# Shaping a nanobody against a Psychrobacter LysR family regulator

The target is a LysR family transcriptional regulator from Psychrobacter, possibly just one domain of it.

Target sequence: MLDELIKIDIKTLRSFMAIVECQGVTAAQSRLNVTTSVISGHLTHLEDRLGMTLCHRGRAGFKLTEDGAAVYEACLSFTEAVASFQHQLHYIRQLDSVRGGHIRLCLIDQMPTLFL

Starting nanobody, numbered sequentially along the chain: QVQLQESGGGLVQPGGSLRLSCAASGLTSRINIMGWFRQAPGKEREFVAMIKTSDGSTDYADSVKGRFTISRDNGKNTVYLQMDSLKPEDTAVYYCAASKFSSSLLFRNGIINSWGQGTQVTVSS

Predicted structure:
Amino acid sequence: MLDELIKIDIKTLRSFMAIVECQGVTAAQSRLNVTTSVISGHLTHLEDRLGMTLCHRGRAGFKLTEDGAAVYEACLSFTEAVASFQHQLHYIRQLDSVRGGHIRLCLIDQMPTLFL
Amino acid sequence: QVQLQESGGGLVQPGGSLRLSCAASGLTSRINIMGWFRQAPGKEREFVAMIKTSDGSTDYADSVKGRFTISRDNGKNTVYLQMDSLKPEDTAVYYCAASKFSSSLLFRNGIINSWGQGTQVTVSS
């Protein structure tokens, strides 16, 4: 499983998500700070790897296919899972910094005063 | 598949209220988001409001926030759009919409699997 995930080029997923969220390759360029040719190459690479057409580009502008919408939904789930994993690792590292195995009070428990 | 039937449109004076209804039939178990779009004469169809079937969370276009409220019934097959403080610029054909996708972004951008026939709302003195 993890070896198969290493084959996923996360840069191509980032580029695709930006294209969807900004509604076009040109609009995604400033978010990603790369050229449109790089973004288009990432989209082509991702489409080739998946064997799918994710979007169409033409004189009418950007248009997401139904496959593209489904892949975007999968990308959202993937990024949420990665974020959750990263938060778990950060929490573990904080516990290791507390000597003697003491559990540090969460900063959220100090937040009740924000609801006054 | 999914059929959507709107009702409740009509003529109303500025400052008035209307309540739109949309009943869904067919393969309704595949619906994750329902909502409303509108199209004024000479304009593109635009997002108005949505509600997720999973948790009832809602989202609105900025132009209608605080004036429009979307809700759904306990059977989850009918959604309502309560429109208060109506303005002439709210005049449009209102379309019910349903999507199998759960992303608010996709819905707001018009990635819609089923559309209703539309109901006219006219706000005029």
């Amino acid at each position: 499983m993890l070896d198969e995930l290493i084959k996923i080029d996360i840069k191509t997923l980032r580029s695709f998500m930006a294209i969807v969220e900004c509604q076009g390759v040109t609009a995604a360029q400033s978010r990603l700070n790369v050229t449109t040719s790089v973004i288009s190459g990432h989209l082509t690479h991702l489409e080739d790897r998946l064997g799918m057409t994710l979007c169409h580009r033409g004189r009418a502008g950007f248009k997401l296919t139904e496959d593209g919408a489904a892949v975007y939904e999968a990308c959202l789930s993937f990024t949420e899972a990665v974020a959750s994993f990263q938060h778990q690792l950060h929490y573990i590292r904080q516990l290791d910094s507390v000597r003697g195995g003491h559990i540090r009070l969460c900063l959220i428990d100090q937040m009740p005063t924000l609801f006054l | 598949q999914v059929q959507l039937q709107e009702s409740g449109g009509g003529l109303v004076q500025p400052g008035g209220s209307l309540r739109l209804s949309c009943a869904a039939s067919g393969l309704t178990s595949r619906i994750n988001i329902m909502g409303w779009f509108r199209q004024a004469p000479g304009k593109e169809r635009e997002f108005v409001a949505m509600i997720k079937t999973s948790d009832g969370s809602t989202d609105y276009a900025d132009s209608v926030k605080g004036r429009f409220t979307i809700s759904r019934d306990n059977g989850k097959n009918t959604v309502y759009l309560q429109m208060d403080s109506l303005k002439p610029e709210d005049t449009a054909v209102y379309y019910c919409a349903a999507s199998k996708f759960s992303s608010s972004l996709l819905f707001r951008n018009g990635i819609i699997n089923s559309w209703g026939q539309g109901t006219q709302v006219t706000v005029s003195s």

Every structure and outcome here is a computed prediction, with no laboratory measurement behind it.

## 1. Leu106→Tyr and Ile111→Arg

In the binder's CDR3 loop, Leu106 rests against the target's Ala69, Tyr72 and Glu73, while Ile111 grazes the target's Leu64 and Ala69. What happens with tyrosine at 106 and arginine at 111?

The pair is expected to hurt badly, and no reliable pose emerges. Tyrosine may crowd the target helix, or arginine may bring charge to a nonpolar spot, but their effects cannot be separated. The starting sequence remains the working design.

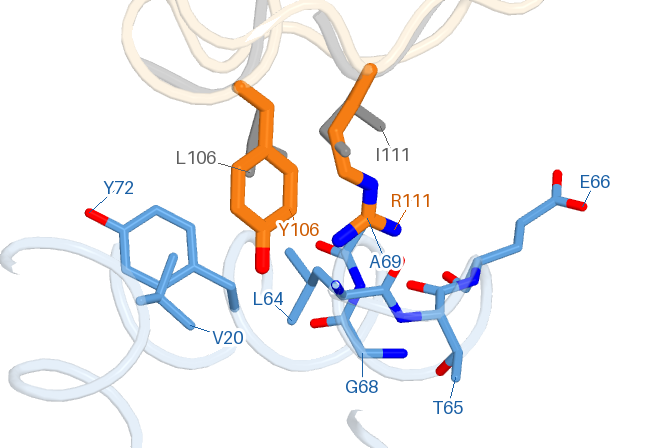
Leu106→Tyr and Ile111→Arg are laid onto the earlier pose near the target's Leu64, Ala69 and Tyr72, with old side chains gray, new ones orange and target residues blue. Throughout, dashed lines are the polar contacts of just the one model drawn; the text goes by what most predictions agree on, which may be fewer bonds.

## 2. Asn109→Met

Asn109, also in CDR3, leans on Gln23 in a target loop. How does methionine fare in its place?

It is expected to help, and it joins the working design. Met109 keeps the Gln23 contact and also reaches Leu64 on a target strand. A longer, nonpolar side chain probably suits that leucine better than a short amide does.

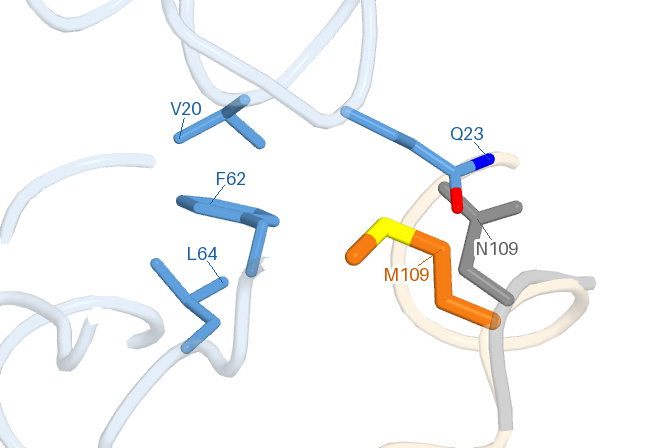
Asn109→Met is shown with the target's Val20, Gln23, Phe62 and Leu64.

## 3. Ser102→Glu and Asn113→Tyr

Ser102 in CDR3 hydrogen-bonds to the target's Glu73 through both backbone and side chain. Asn113, later in the loop, only brushes the target's Glu66. What do glutamate and tyrosine make of these positions?

Together they are expected to hurt, so neither is kept. Glu102 retains only the backbone bond, and Tyr113 finds no lasting contact. Replacing a hydroxyl with a negative charge beside Glu73 is a plausible cause, though the tyrosine may contribute.

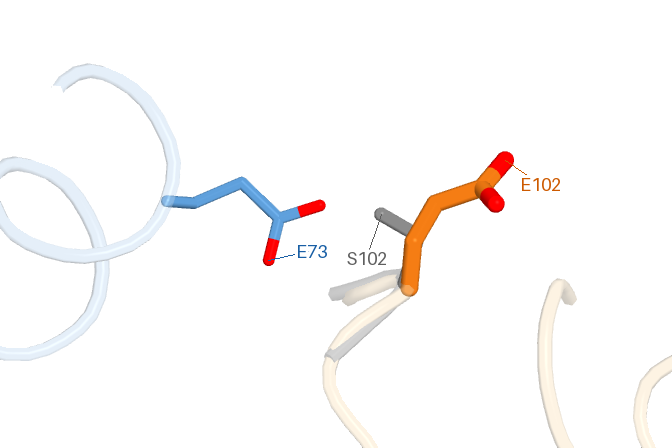
Ser102→Glu is shown beside the target's Glu73.

## 4. Ser102→Thr

The working design still has Ser102 bonded to the target's Glu73. What if threonine stands there?

No real change is expected, and serine stays. Thr102 preserves both the backbone and side-chain hydrogen bonds. The hydroxyl the two residues share seems to be the useful feature, with the extra methyl group simply tolerated.

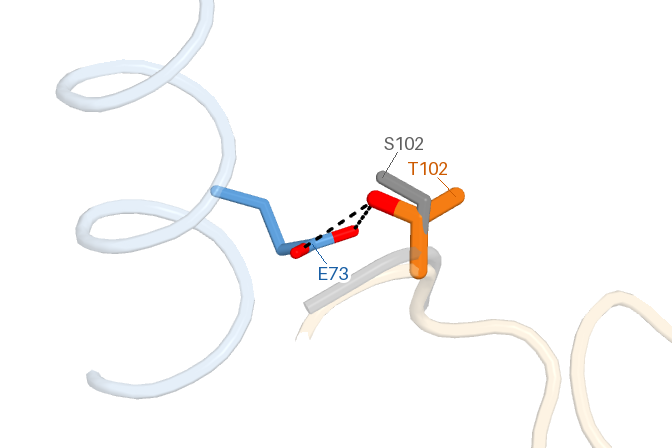
Ser102→Thr is shown with the target's Glu73.

## 5. Lys100→His

Lys100 in CDR3 forms a salt bridge with the target's Glu66. How does the design respond to histidine?

The substitution is expected to make little difference and is not adopted. His100, shorter and mostly uncharged, only skims Glu66. The salt bridge apparently adds little, perhaps because water competes for the charges.

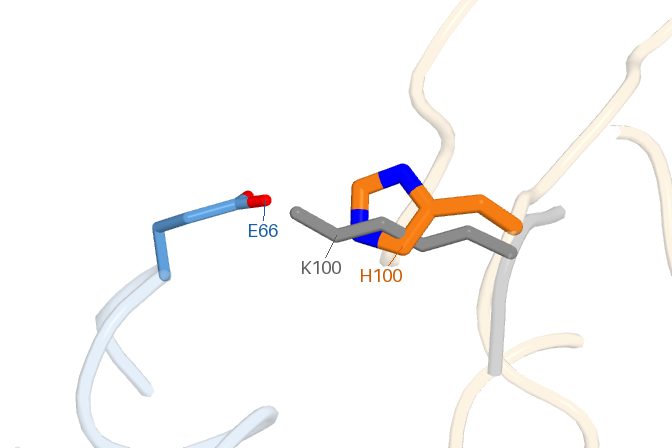
Lys100→His is shown with the target's Glu66.

## 6. Ser103→Ala and Ile111→Ala

In the working design, CDR3's Ser103 lightly touches the target's Tyr72, Glu73 and Leu76, and Ile111 grazes Leu64 and Ala69. What follows when both become alanine?

The expected effect is about neutral, and both are set aside. Ala103 makes a backbone hydrogen bond to Glu73, Ala111 just reaches Ala69, and the binder's Met109 loses its packing against Leu64. Neither original side chain seems essential, although a gain and a loss could be cancelling.

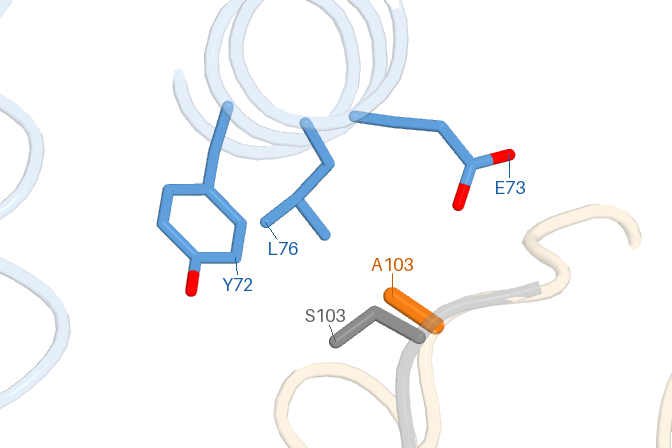
Ser103→Ala is shown with the target's Tyr72, Glu73 and Leu76.

## 7. Ile111→Val

Ile111 sits at the edge of contact with the target's Leu64 and Ala69. What does valine, one carbon smaller, do here?

Valine is expected neither to help nor to hurt, so isoleucine remains. Val111 grazes only Ala69. Elsewhere, the binder's Leu105 comes away from the target's Val20, and Met109 from Leu64. The contacts do not explain why these losses cost so little.

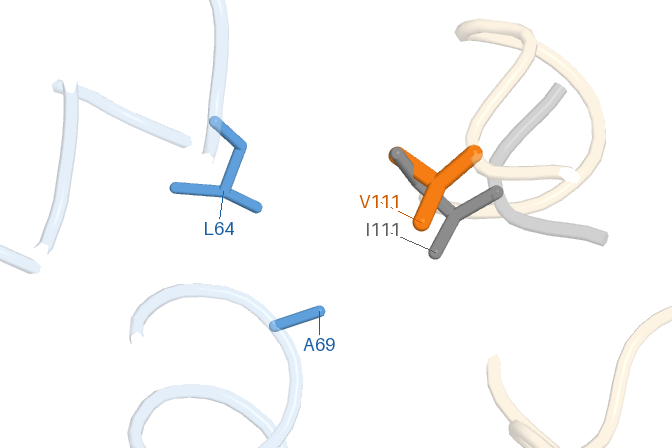
Ile111→Val is shown with the target's Leu64 and Ala69.

## 8. Lys100→Gly and Met109→Asn

Lys100 pairs with the target's Glu66, and Met109 lies against the target's Gln23 and Leu64. What comes of glycine at 100 with asparagine back at 109?

This is expected to hurt severely, leaving no trustworthy pose, and the working design stands. Reverting 109 gives up an earlier gain, yet the starting nanobody had a defined pose with Asn109 and differs from this design only at 100. Since histidine was tolerated there, glycine may do its harm by loosening the loop rather than by removing the charge.

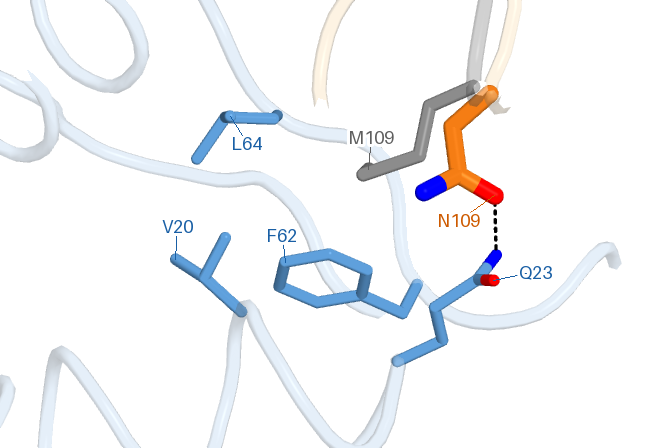
Met109→Asn is shown with the target's Val20, Gln23, Phe62 and Leu64.

## 9. Asn113→Thr

The binder's Asn113 makes only glancing contact with the target's Glu66. Where does threonine leave the design?

It is expected to leave things much as they were, and asparagine stays. Thr113 has no persistent target contact, and the binder's Leu105 stops packing against Tyr72. Position 113 probably lies too far toward the rim to contribute much directly.

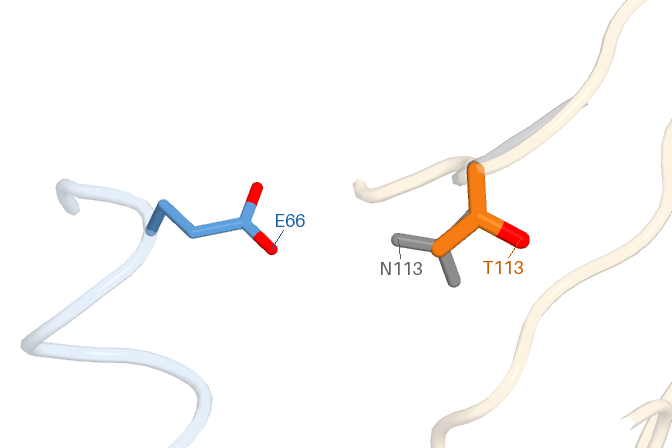
Asn113→Thr is shown with the target's Glu66.

## 10. Phe101→Met

Phe101 in CDR3 lies across Ala69, Ala70 and Glu73 of the target helix. How does methionine compare?

It is expected to hurt, so phenylalanine is retained. Met101 holds on to Ala69 and Glu73 but loses Ala70, and the salt bridge from the binder's Lys100 to Glu66 disappears. The small alanines likely leave a flat surface that a ring covers better than a flexible chain.

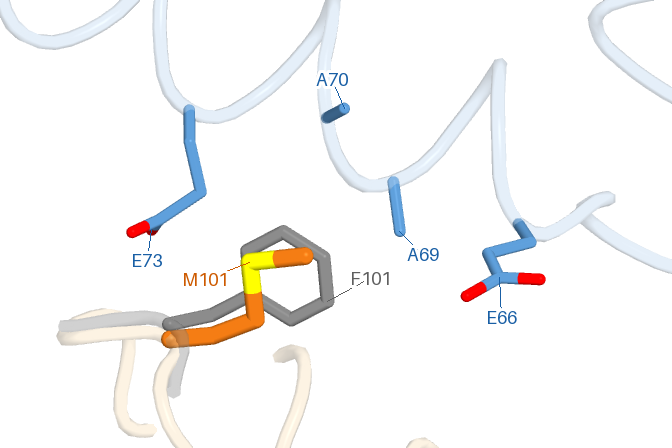
Phe101→Met is shown with the target's Glu66, Ala69, Ala70 and Glu73.

## 11. Leu106→Phe

In the working design, Leu106 nestles against the target's Ala69 and Tyr72. What is the effect of phenylalanine?

The substitution is expected to hurt greatly and is dropped. No dependable pose remains. Both aromatic residues tried here accompany a lost pose, and this time the ring is the only change. The site probably has room for a branched leucine but not for a broad, rigid ring.

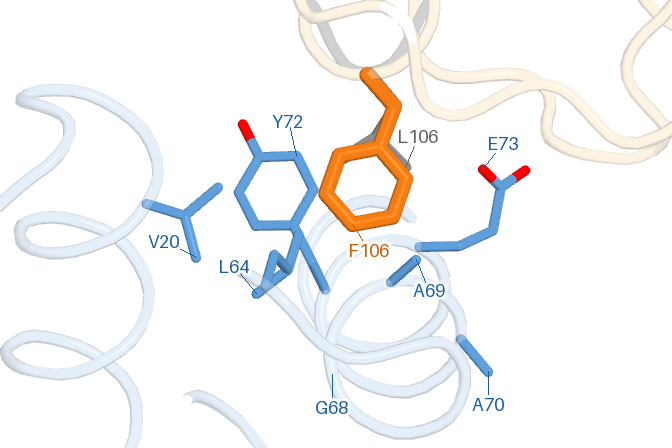
Leu106→Phe is laid onto the earlier pose among target residues including Val20, Leu64, Ala69 and Tyr72.

## 12. Ile111→Phe

Ile111 still only brushes the target's Leu64 and Ala69. What does phenylalanine do at this position?

Here it is expected to help, and Phe111 enters the working design. The ring packs against the target's Leu64, Thr65, Glu66 and Ala69, a gain that comes despite the loss of the Lys100 salt bridge. It likely fills a space that alanine, valine and isoleucine all leave open.

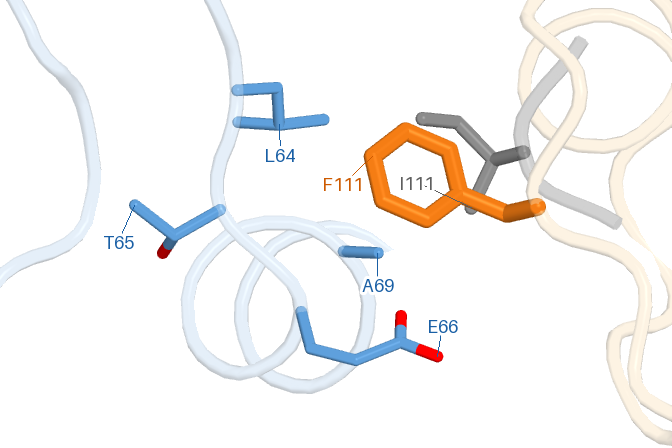
Ile111→Phe is shown with the target's Leu64, Thr65, Glu66 and Ala69.

## 13. Ser103→Tyr

Ser103 now makes a backbone hydrogen bond to the target's Glu73. How does tyrosine fare there?

It is expected to hurt a great deal, with no credible pose left, so serine stays. A backbone bond holds this residue close to the helix. Serine and alanine both fit, suggesting that tyrosine is too bulky for that approach.

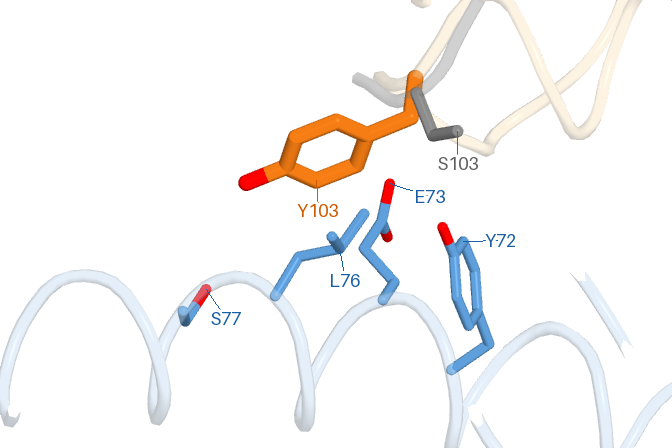
Ser103→Tyr is shown with the target's Tyr72, Glu73, Leu76 and Ser77.

## 14. Phe101→Tyr and Ser103→Ala

Phe101 covers the target's Ala69, Ala70 and Glu73, while Ser103 bonds to Glu73 through its backbone. What results from tyrosine at 101 and alanine at 103?

The pair is expected to help, and both are carried forward. Tyr101 covers the same residues and Ala103 keeps the backbone bond, so the contacts do not explain the gain. Alanine appeared earlier in a neutral pair, but in a different setting, and neither substitution can be credited alone.

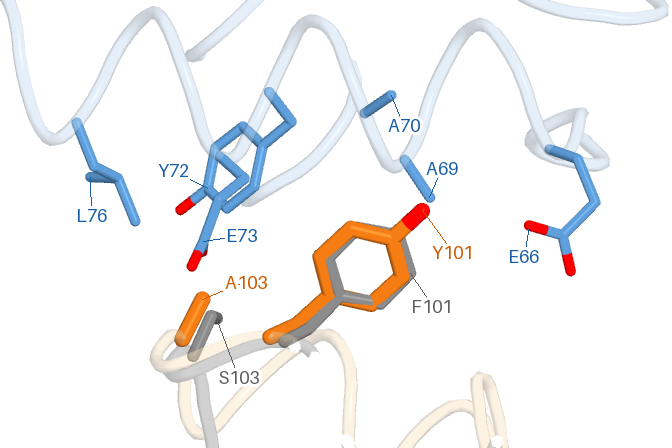
Phe101→Tyr and Ser103→Ala are shown with target residues including Ala69, Ala70, Tyr72 and Glu73.

## 15. Thr53→Leu

Thr53, in the binder's CDR2, has no consistent contact with the target. What does leucine do there?

No appreciable effect is expected, and threonine is kept. Leu53 makes no lasting contact either, probably because this position lies away from the interface.

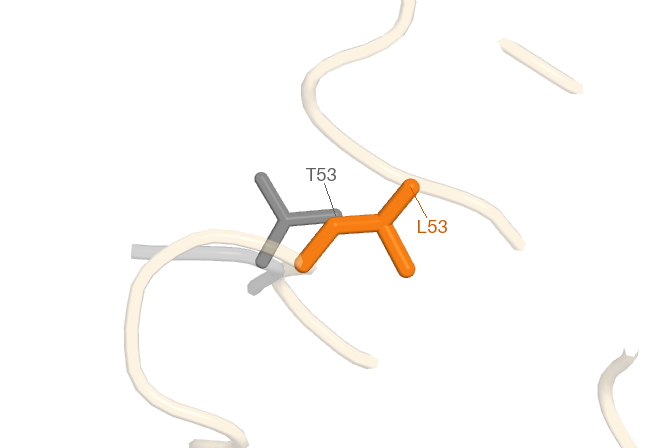
Thr53→Leu is shown with no target residue near enough to draw.

## What this target wants from a binder

The best design overall is design 14, which carries Phe101→Tyr, Ser103→Ala, Asn109→Met and Ile111→Phe. It is predicted to be far better than the start, though confidence in its modelled interface is only moderate.

Final sequence: QVQLQESGGGLVQPGGSLRLSCAASGLTSRINIMGWFRQAPGKEREFVAMIKTSDGSTDYADSVKGRFTISRDNGKNTVYLQMDSLKPEDTAVYYCAASKYSASLLFRMGFINSWGQGTQVTVSS

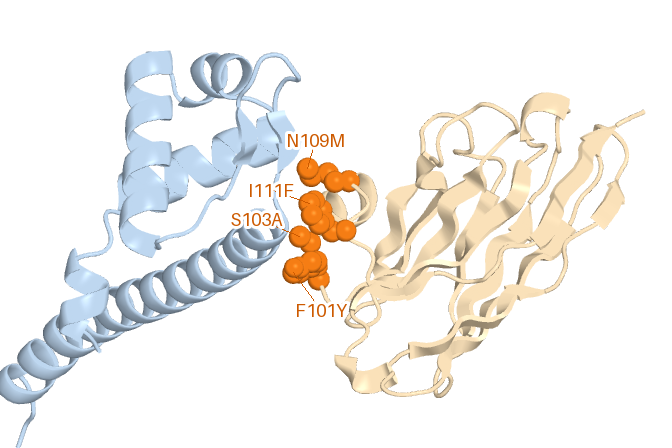
The final complex is shown with the target pale blue, the binder pale orange and the side chains that differ from the start as orange spheres.

The predictions favor an interface carried by CDR3, lying along the target helix from Glu66 to Glu73 and reaching the neighboring Leu64. They favor an aromatic ring at binder position 101, over the target's Ala69 and Ala70. Position 102 suits serine or threonine, whose hydroxyl bonds to Glu73, and 103 suits a small residue that lets its backbone do the same.

Nonpolar packing supplies the rest. Leu106 fits against the target's Ala69 and Tyr72, Met109 reaches Leu64, and Phe111 spans Leu64, Thr65, Glu66 and Ala69. Leu105 rests on the target's Val20, Glu21 and Tyr72, though no alternative was tried.

The predictions argue against rings at 106, tyrosine at 103, methionine at 101, glycine at 100 and, less certainly, a negative charge at 102. The salt bridge to Glu66 appears dispensable, and the substitutions tried at 53 and 113 offer no expected gain.